# Study guide: a small helical binder on an arginine-rich site

The target is a TNase-like domain-containing protein from Hyphomicrobiales; the sequence below may be one domain of it. Its name links it to the staphylococcal nuclease family, known for enzymes that cut nucleic acids.

Target sequence: MNRDHISLPHRLRTASRLICKSFITFAALSALTTGALSGSSCGRKICALDGDTVVIGREHIRIANIDAPELRRSKCDAEKRLAVVAKRRLEELLAGARLHVNRGDPETGRTSDRYGRTLATIQVDDRDVGDILVSEGLARNWTGKRQPWCN

The binder is a 90-residue minibinder, and the design it starts from is this one.

Starting binder: MITLEELLASNPAAQKLFDELADGYDSMSEADKKEFRDALAEYVASGGKISPTLSHYIVKYTSLDPEGELTDEDFDLIYRGAYEYAMANP

Backbone model:
Amino acid sequence: MNRDHISLPHRLRTASRLICKSFITFAALSALTTGALSGSSCGRKICALDGDTVVIGREHIRIANIDAPELRRSKCDAEKRLAVVAKRRLEELLAGARLHVNRGDPETGRTSDRYGRTLATIQVDDRDVGDILVSEGLARNWTGKRQPWCN
Amino acid sequence: MITLEELLASNPAAQKLFDELADGYDSMSEADKKEFRDALAEYVASGGKISPTLSHYIVKYTSLDPEGELTDEDFDLIYRGAYEYAMANP
């Protein structure tokens, strides 16, 4: 039942991809196990992907009031180091006893972004986690666009 | 008005996002490929509504557009392009 020996003439693929017909990537082989994940991708009820993104089941929540350094796509070592700290701190805050996810961006009224992530603010034990991360230097208030973390 | 090919040729961020979606799809298990195709089909059928399932795959396999270089219309063109790619490569 396998018909997937698609393959190869790899030298053509650049042209095909420009025409939306590329078939293969070499690099993606190791990145995967997603299929095994039919449940939560983090093994917990709620977890952080980075300092401004939270996962509950399949729902990806973007914390609407902040911008945090990128963990997966950091542009310099300083950003990556700060992103590790921000993610860990967000995980700690999310382990608090009383979690409230307030869905919707309070500034724009949007409920989701252009990637389908839920826009929300998050409170734990009556404290806004975005405000906490900003006060600790681990995120910035969201200004409508991302600001650089490297320079 | 602009085609996907024109967008990809003129906008490096669009090319990158499309390539990540195509490469991500090609790397998926057969079960995930089917799930992604079904989610893309729902996107097209709904007139552009992104389900949580589709969002899961977009977030997992792409770097999104962190520099804000794409418009909502560009995203729609790219996601519809991913649908066509996935249907052509079951």

The site on the target is strongly basic. Helix residues R13, R17 and K21 line one part, and loop residues R58, R72, R73, K75, R114, R117 and R146 supply more positive charge. Between them lie less charged spots: H60, Y115, G116 and T118.

The starting binder meets this surface with acids and a greasy patch. Its E20, E35, E67 and D72 form salt bridges with the target's R73, R58, K75 and R114. Its I50, I58, L64 and F75 lie against the target's Y115, and V59 covers H60 and R117. The side chains of S55 and Y79 hydrogen-bond to the target's backbone.

All structures and binding effects described here come from a structure prediction model, not from a laboratory test. Whether any of these designs really binds is unknown.

## F to I at position 18

Might the replacement of F by I at position 18, on helix 2, make this a weaker binder of the target?

Not weaker, just equivalent, by prediction, so the starting design stays the reference. F18 has no steady contact with the target, and neither does I18. The pose shifts and T62 loses its backbone hydrogen bond to the target's R72, yet the predicted ranking holds. A side chain that touches little probably has little to lose.

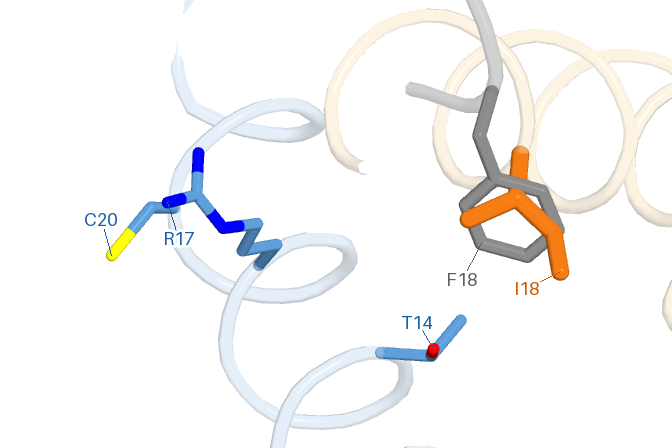
Close-up of F to I at position 18, with the old side chain in gray, the new one in orange and the target's T14, R17 and C20 in blue. In every panel, a dashed line is a polar contact in that particular model; the description keeps to bonds found in a majority of the models.

## Y to F at position 85

Does Y to F at position 85, on helix 5, leave binding unchanged?

Yes, predicted binding is unchanged, and the starting design is kept. Y85 makes no steady contact, while F85 only grazes the target's R17. The replacement removes one hydroxyl group, which seems to have no important partner here.

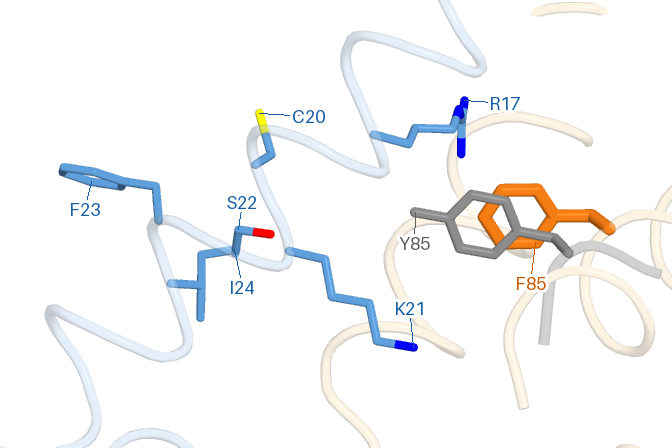
Close-up of Y to F at position 85, with the target's R17, C20, K21, S22, F23 and I24.

## E to V at 5, D to Q at 32, L to D at 70, F to I at 75

Assume these four replacements are introduced together. Is binding to the target predicted to drop?

Yes, and by a large margin; the starting design remains the best. The model no longer places the binder with confidence, so the new side chains have no contacts worth reading. Before the change, E5 has no steady contact, D32 lightly meets the target's G35, L70 gives a backbone hydrogen bond to R114, and F75 rests on R114 and Y115. Losing the broad aromatic ring of F75 may contribute, but the four replacements cannot be separated.

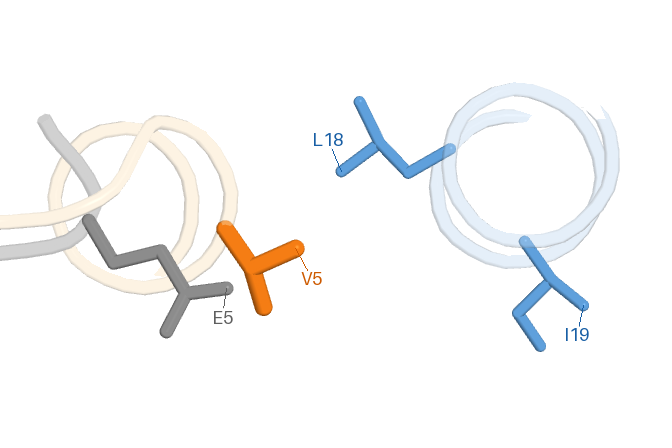
Close-up of E to V at position 5, with the target's L18 and I19.

## F to Y at position 18

Would the variant with F to Y at position 18 be preferred over the best design so far for engaging the target?

No; neither is predicted to bind better, and the starting design stays in place. Y18, like F18, finds no steady partner on the target, though the pose shifts. Together with the I variant, this suggests that position 18 tolerates different side chains in this pose.

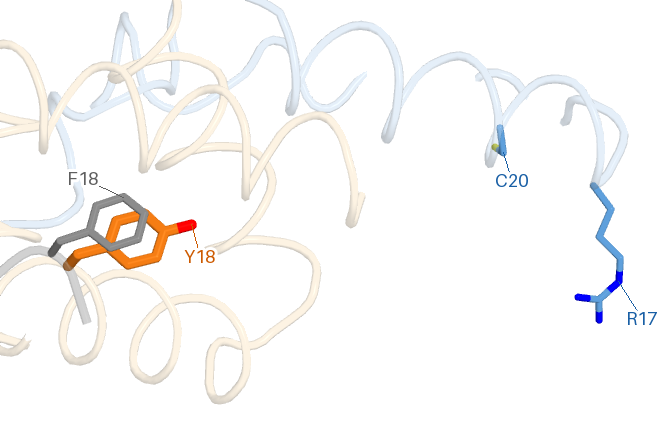
Close-up of F to Y at position 18, with the target's R17 and C20.

## S to A at position 63

Is S to A at position 63, in the loop after helix 4, harmful or helpful?

Helpful, apparently: predicted binding improves, and A63 is carried forward. Both S63 and A63 lie against the target's R73, so the listed contacts do not explain the gain. One possibility is that alanine avoids burying a hydroxyl group that has no partner.

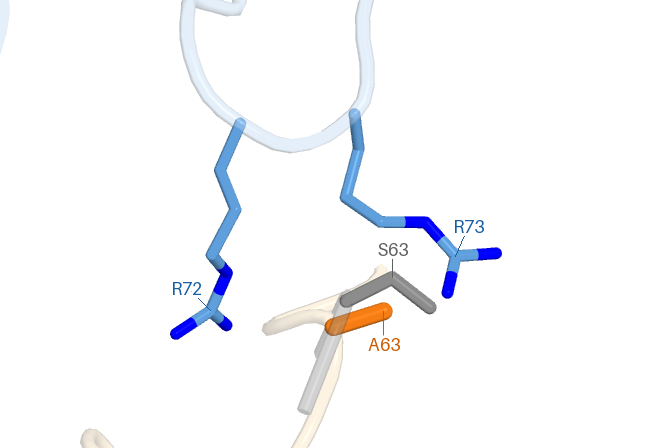
Close-up of S to A at position 63, with the target's R72 and R73.

## D to N at 19, L to P at 64

Does this pair, one replacement on helix 2 and one in the loop after helix 4, tend to improve or spoil binding to the target?

It seems to do neither, as modelled, and the A63 design stays the best. D19 forms a salt bridge with the target's R17, and N19, which has no charge, loses it. P64 keeps L64's contact with Y115 and adds one with R117. A loss and a gain may offset each other, but the pair alone cannot show that.

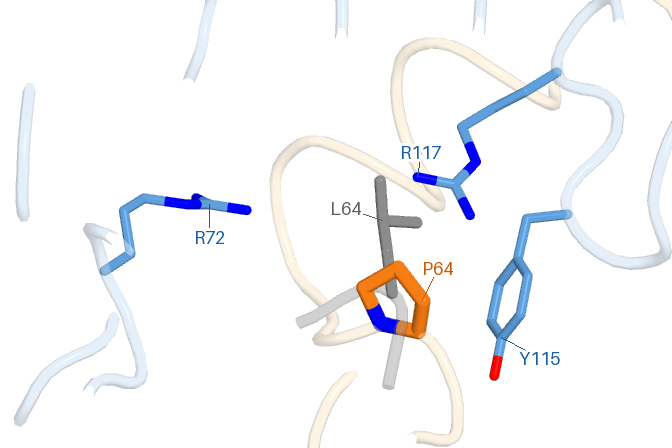
Close-up of L to P at position 64, with the target's R72, Y115 and R117.

## L to P at position 64

Now the proline comes alone. Does L to P at position 64 make this a weaker binder of the target?

Not weaker, just equivalent, in the model's view; the A63 design is still the reference. P64 again touches both Y115 and R117, where L64 touches only Y115. The extra contact brings no visible benefit by itself. Since the pair with N19 also comes out level, losing the D19 salt bridge has no clear predicted cost in this setting.

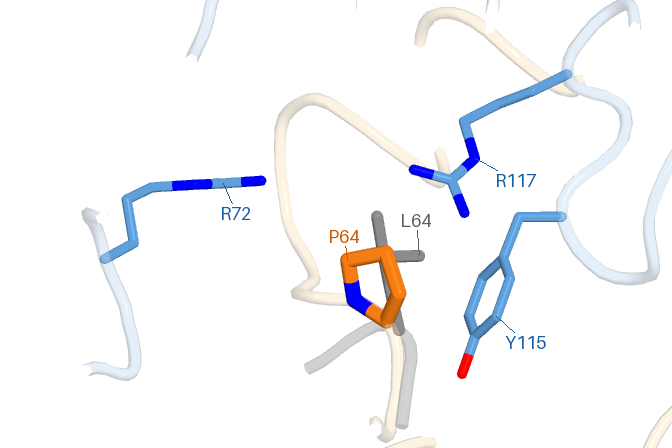
Close-up of L to P at position 64 as a single replacement, with the target's R72, Y115 and R117.

## D to W at 23, G to Q at 24, V to L at 59, Y to L at 85

Do these four replacements leave binding unchanged?

No, predicted binding goes down sharply, and the A63 design is retained. The binder has no reliable predicted placement any more. What it had was a salt bridge from D23 to the target's R17, V59 against H60 and R117 with a backbone hydrogen bond to R72, and a light touch from Y85 on R17; G24 had no steady contact. Swapping an acid for a neutral ring beside an arginine is a plausible part of the harm, but no single replacement can be blamed.

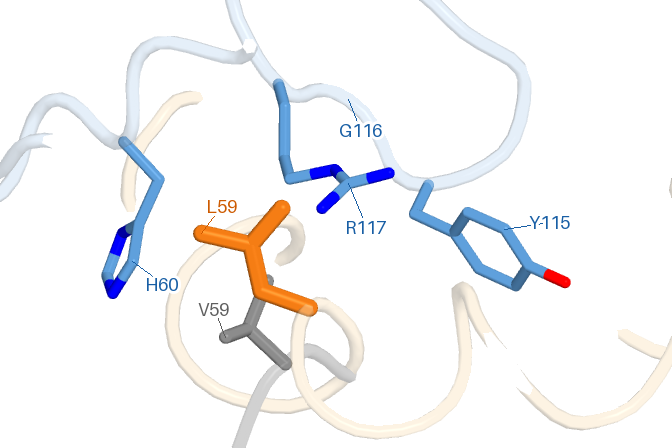
Close-up of V to L at position 59, with the variant laid onto the earlier design's pose and the target's H60, Y115, G116 and R117.

## F to D at 18, E to K at 20, I to E at 58, F to Y at 75

Assume this set is introduced. Is binding to the target predicted to drop?

Yes, it is predicted to drop heavily, so nothing is carried forward. Again no trustworthy pose remains. In the best design so far, E20 pairs with the target's R73, I58 sits against Y115, and F75 covers R114 and Y115, while F18 has no steady contact. K20 would set positive charge near an arginine and E58 would put a charge in a greasy contact; either could hurt, and the set does not say which does.

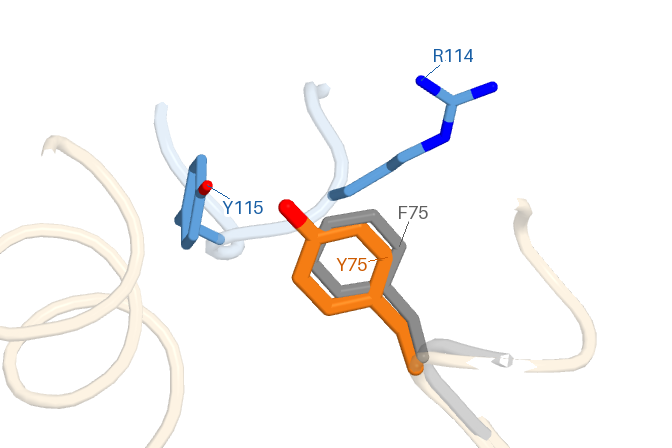
Close-up of F to Y at position 75, with the variant laid onto the earlier design's pose and the target's R114 and Y115.

## E to W at 5, S to R at 27, E to K at 35, V to F at 59

Would this four-part variant be preferred over the best design so far?

No, the reference is predicted to bind better, by a plain margin, and it stays. W5 gains contact with the target's R11 and T14, and R27, like S27, has no steady contact. K35 loses E35's salt bridge with R58. F59 still meets H60 but gives up R117 and the backbone hydrogen bond to R72. Elsewhere D65 gains a salt bridge with R117 but comes near the like-charged D113, and I50 reaches R114. The lost charge pair at position 35 likely matters, though its share is unknown.

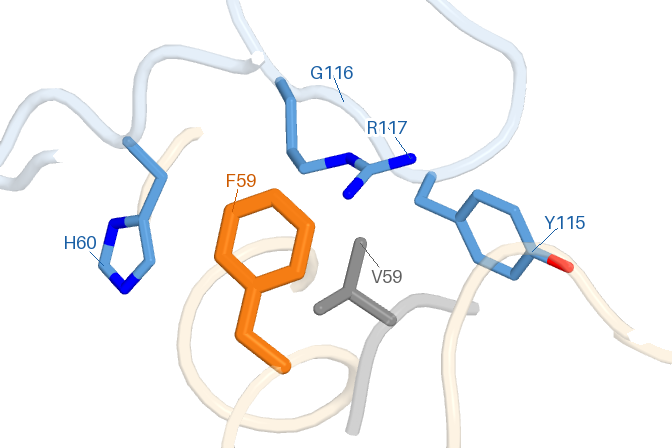
Close-up of V to F at position 59, with the target's H60, Y115, G116 and R117.

## K to R at 16, H to Y at 56, L to P at 64, E to R at 84

Is this combination harmful or helpful?

Helpful, apparently: predicted binding improves, and all four replacements join A63 in the new best design. R16 lies against the target's R73 despite their like charges, where K16 is merely near it. Y56 rests on R58 and H60, which H56 only brushes. P64 touches Y115 and R117, and position 84 has no steady contact before or after. D19 gains a salt bridge with R13, and A63 gains contacts with R72 and R73, while I50 loses Y115. The larger aromatic surface of Y56 may help; P64 alone came out level, so it does not explain the gain by itself.

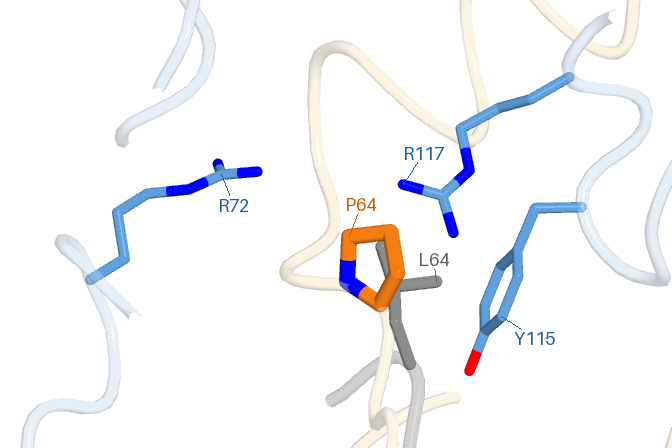
Close-up of L to P at position 64 within the four-part variant, with the target's R72, Y115 and R117.

## I to F at position 58

Does I to F at position 58, on helix 4, tend to improve or spoil binding to the target?

It tends to spoil it, and the predicted loss is large; I58 stays. F58 still contacts the target's Y115, and E67 even gains a salt bridge with R146 and contact with K75. The only listed loss is I50's contact with G116. The contacts do not account for so large a drop, though the bulkier ring may fit poorly.

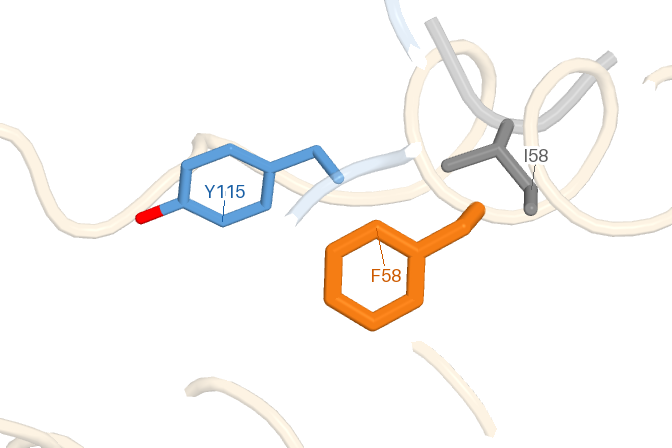
Close-up of I to F at position 58, with the target's Y115.

## R to I at 16, F to Y at 18, D to G at 65, E to A at 67

Might these four replacements make a weaker binder of the target?

Yes, a much weaker one by prediction, and the best design so far is unchanged. I16 keeps its contact with the target's R73, Y18 loses F18's contacts with R17 and L18, and G65 keeps the backbone hydrogen bond to Y115. A67 gives up E67's salt bridge with K75 and touches W142 instead, while E69 picks up K75. Salt bridges from D19 to R13 and from E35 to R58 also vanish, as does T62's backbone hydrogen bond to R72. The broad loss of charge pairing fits the drop, but the culprit cannot be isolated.

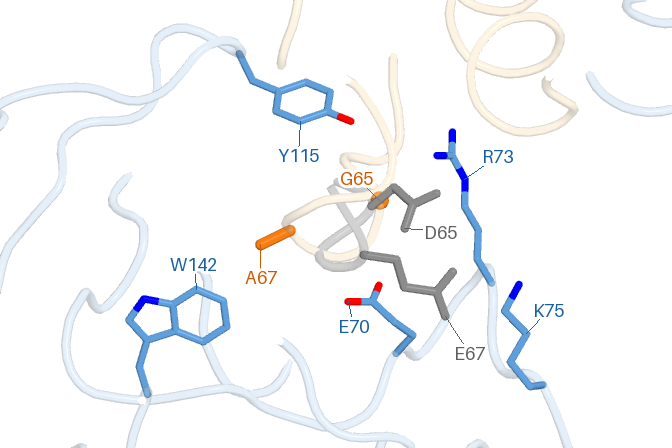
Close-up of D to G at position 65 and E to A at position 67, with the target's E70, R73, K75, Y115 and W142.

## P to K at 52, G to D at 68

Does this pair, at helix 4 and in the loop before helix 5, leave binding unchanged?

No, predicted binding goes up, and both replacements are carried forward. P52 only skims the target's R58, whereas K52 makes a hydrogen bond to T118. D68 lightly meets Y115, where G68 has no steady contact. D65 trades its backbone hydrogen bond to Y115 for a salt bridge with K75 and contact with R73, and E67 gains contact with R146. The new polar and charged contacts suit this surface, but the pair's effects are not separated.

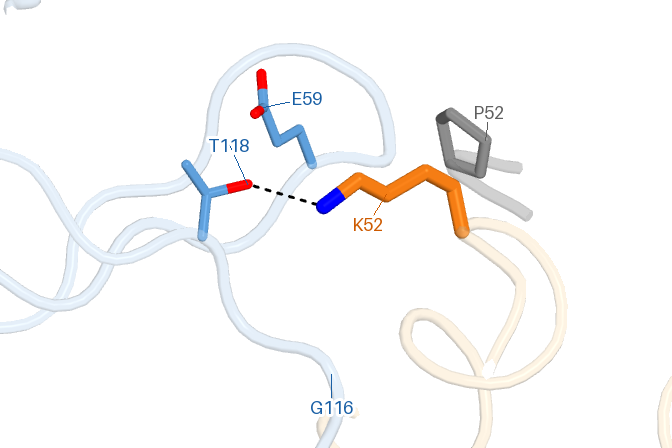
Close-up of P to K at position 52, with the target's E59, G116 and T118.

## D to E at 26, A to G at 63

Assume these two replacements are introduced. Is binding to the target predicted to drop?

Yes, it is predicted to drop by a large margin, so D26 and A63 stay. D26 forms salt bridges with the target's R17 and K21; E26 has the same charge but a longer side chain, and makes no steady contact. G63 only skirts R72, while A63 lies against R73. D23 also loses its salt bridge with R17, R16 loses R73 and L17 loses Y115. New contacts from E20 to R72, I50 to Y115 and K52 to S112 do not make up for this. The lost acid pairing probably contributes, with the share of each replacement unknown.

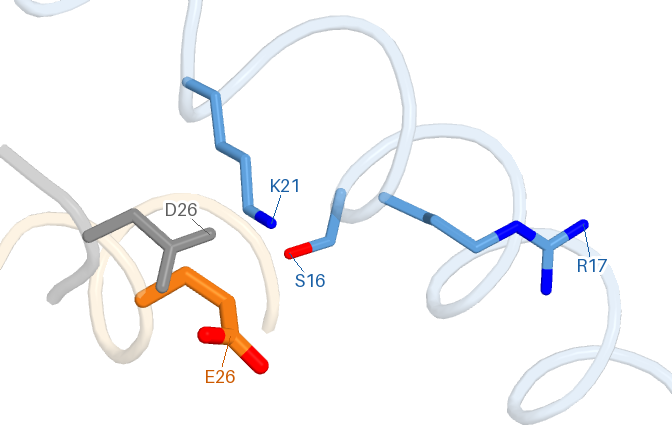
Close-up of D to E at position 26, with the target's S16, R17 and K21.

## P to A at 66, R to E at 84

Would this variant be preferred over the best design so far?

No; neither is predicted to bind better, and the K52 and D68 design remains. P66 touches the target's E70 and R146, while A66 turns to R73. R84 barely meets D4 and S7, and E84 has no steady contact. D65 gains salt bridges with R62 and R117 but loses its contact with R73; I50 gains Y115, R16 loses R73, and K52 loses its hydrogen bond to T118. These gains and losses may roughly cancel.

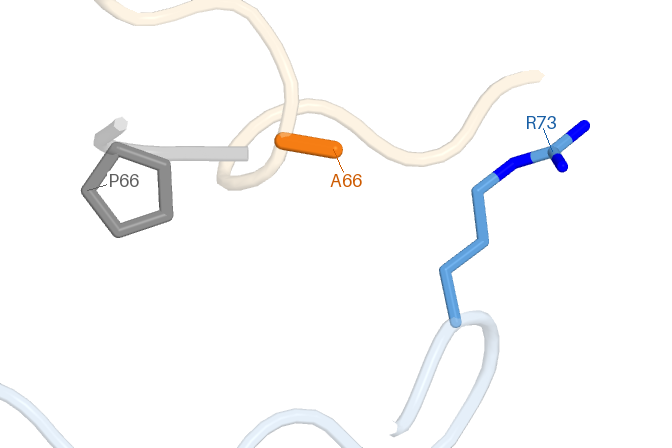
Close-up of P to A at position 66, with the old binder laid onto the new pose and the target's R73.

## The final design

The best design overall carries A63, R16, Y56, P64, R84, K52 and D68, and is predicted to bind far better than the start.

Final binder: MITLEELLASNPAAQRLFDELADGYDSMSEADKKEFRDALAEYVASGGKISKTLSYYIVKYTAPDPEDELTDEDFDLIYRGAYRYAMANP

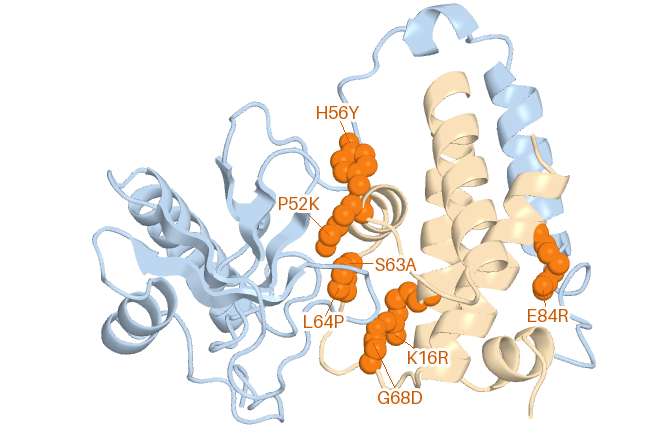
The whole final complex, with the target in pale blue, the binder in pale orange and the side chains that differ from the start as orange spheres.

## What this target wants from a binder

The predictions favor acids set against the target's basic residues. In the final model, D19 pairs with R13, D23 with R17, D26 with R17 and K21, E35 with R58, D65 with R73 and K75, E67 with K75 and R146, and D72 with R114. Groups that remove or reverse the charge at 20, 23, 35 or 67 all fall, though each changes other positions too. D19 is a caution: N19 cost nothing visible in an earlier pose. Length may matter as well as charge, since E26 fell heavily, though alongside G63.

Around Y115, G116 and H60, the predictions favor fitted nonpolar and aromatic side chains: L17, I50, I58, V59 and F75. The clearest warning is at 58, where F alone is strongly unfavorable. Replacements at 59 and 75 appear only in losing groups, so keeping V and F there is prudent rather than proven. Y56 and K52 belong to winning combinations, and their contacts with R58 and T118 make them reasonable choices.

At 63, small alanine is favored over serine, while glycine is in doubt. Position 64 accepts L or P, and 85 accepts Y or F. Position 18 took I or Y without loss in the early pose, but that freedom is untested alone in the final one, where F18 touches R13. What to avoid, above all, is giving up several acids at once or forcing a larger ring in at 58.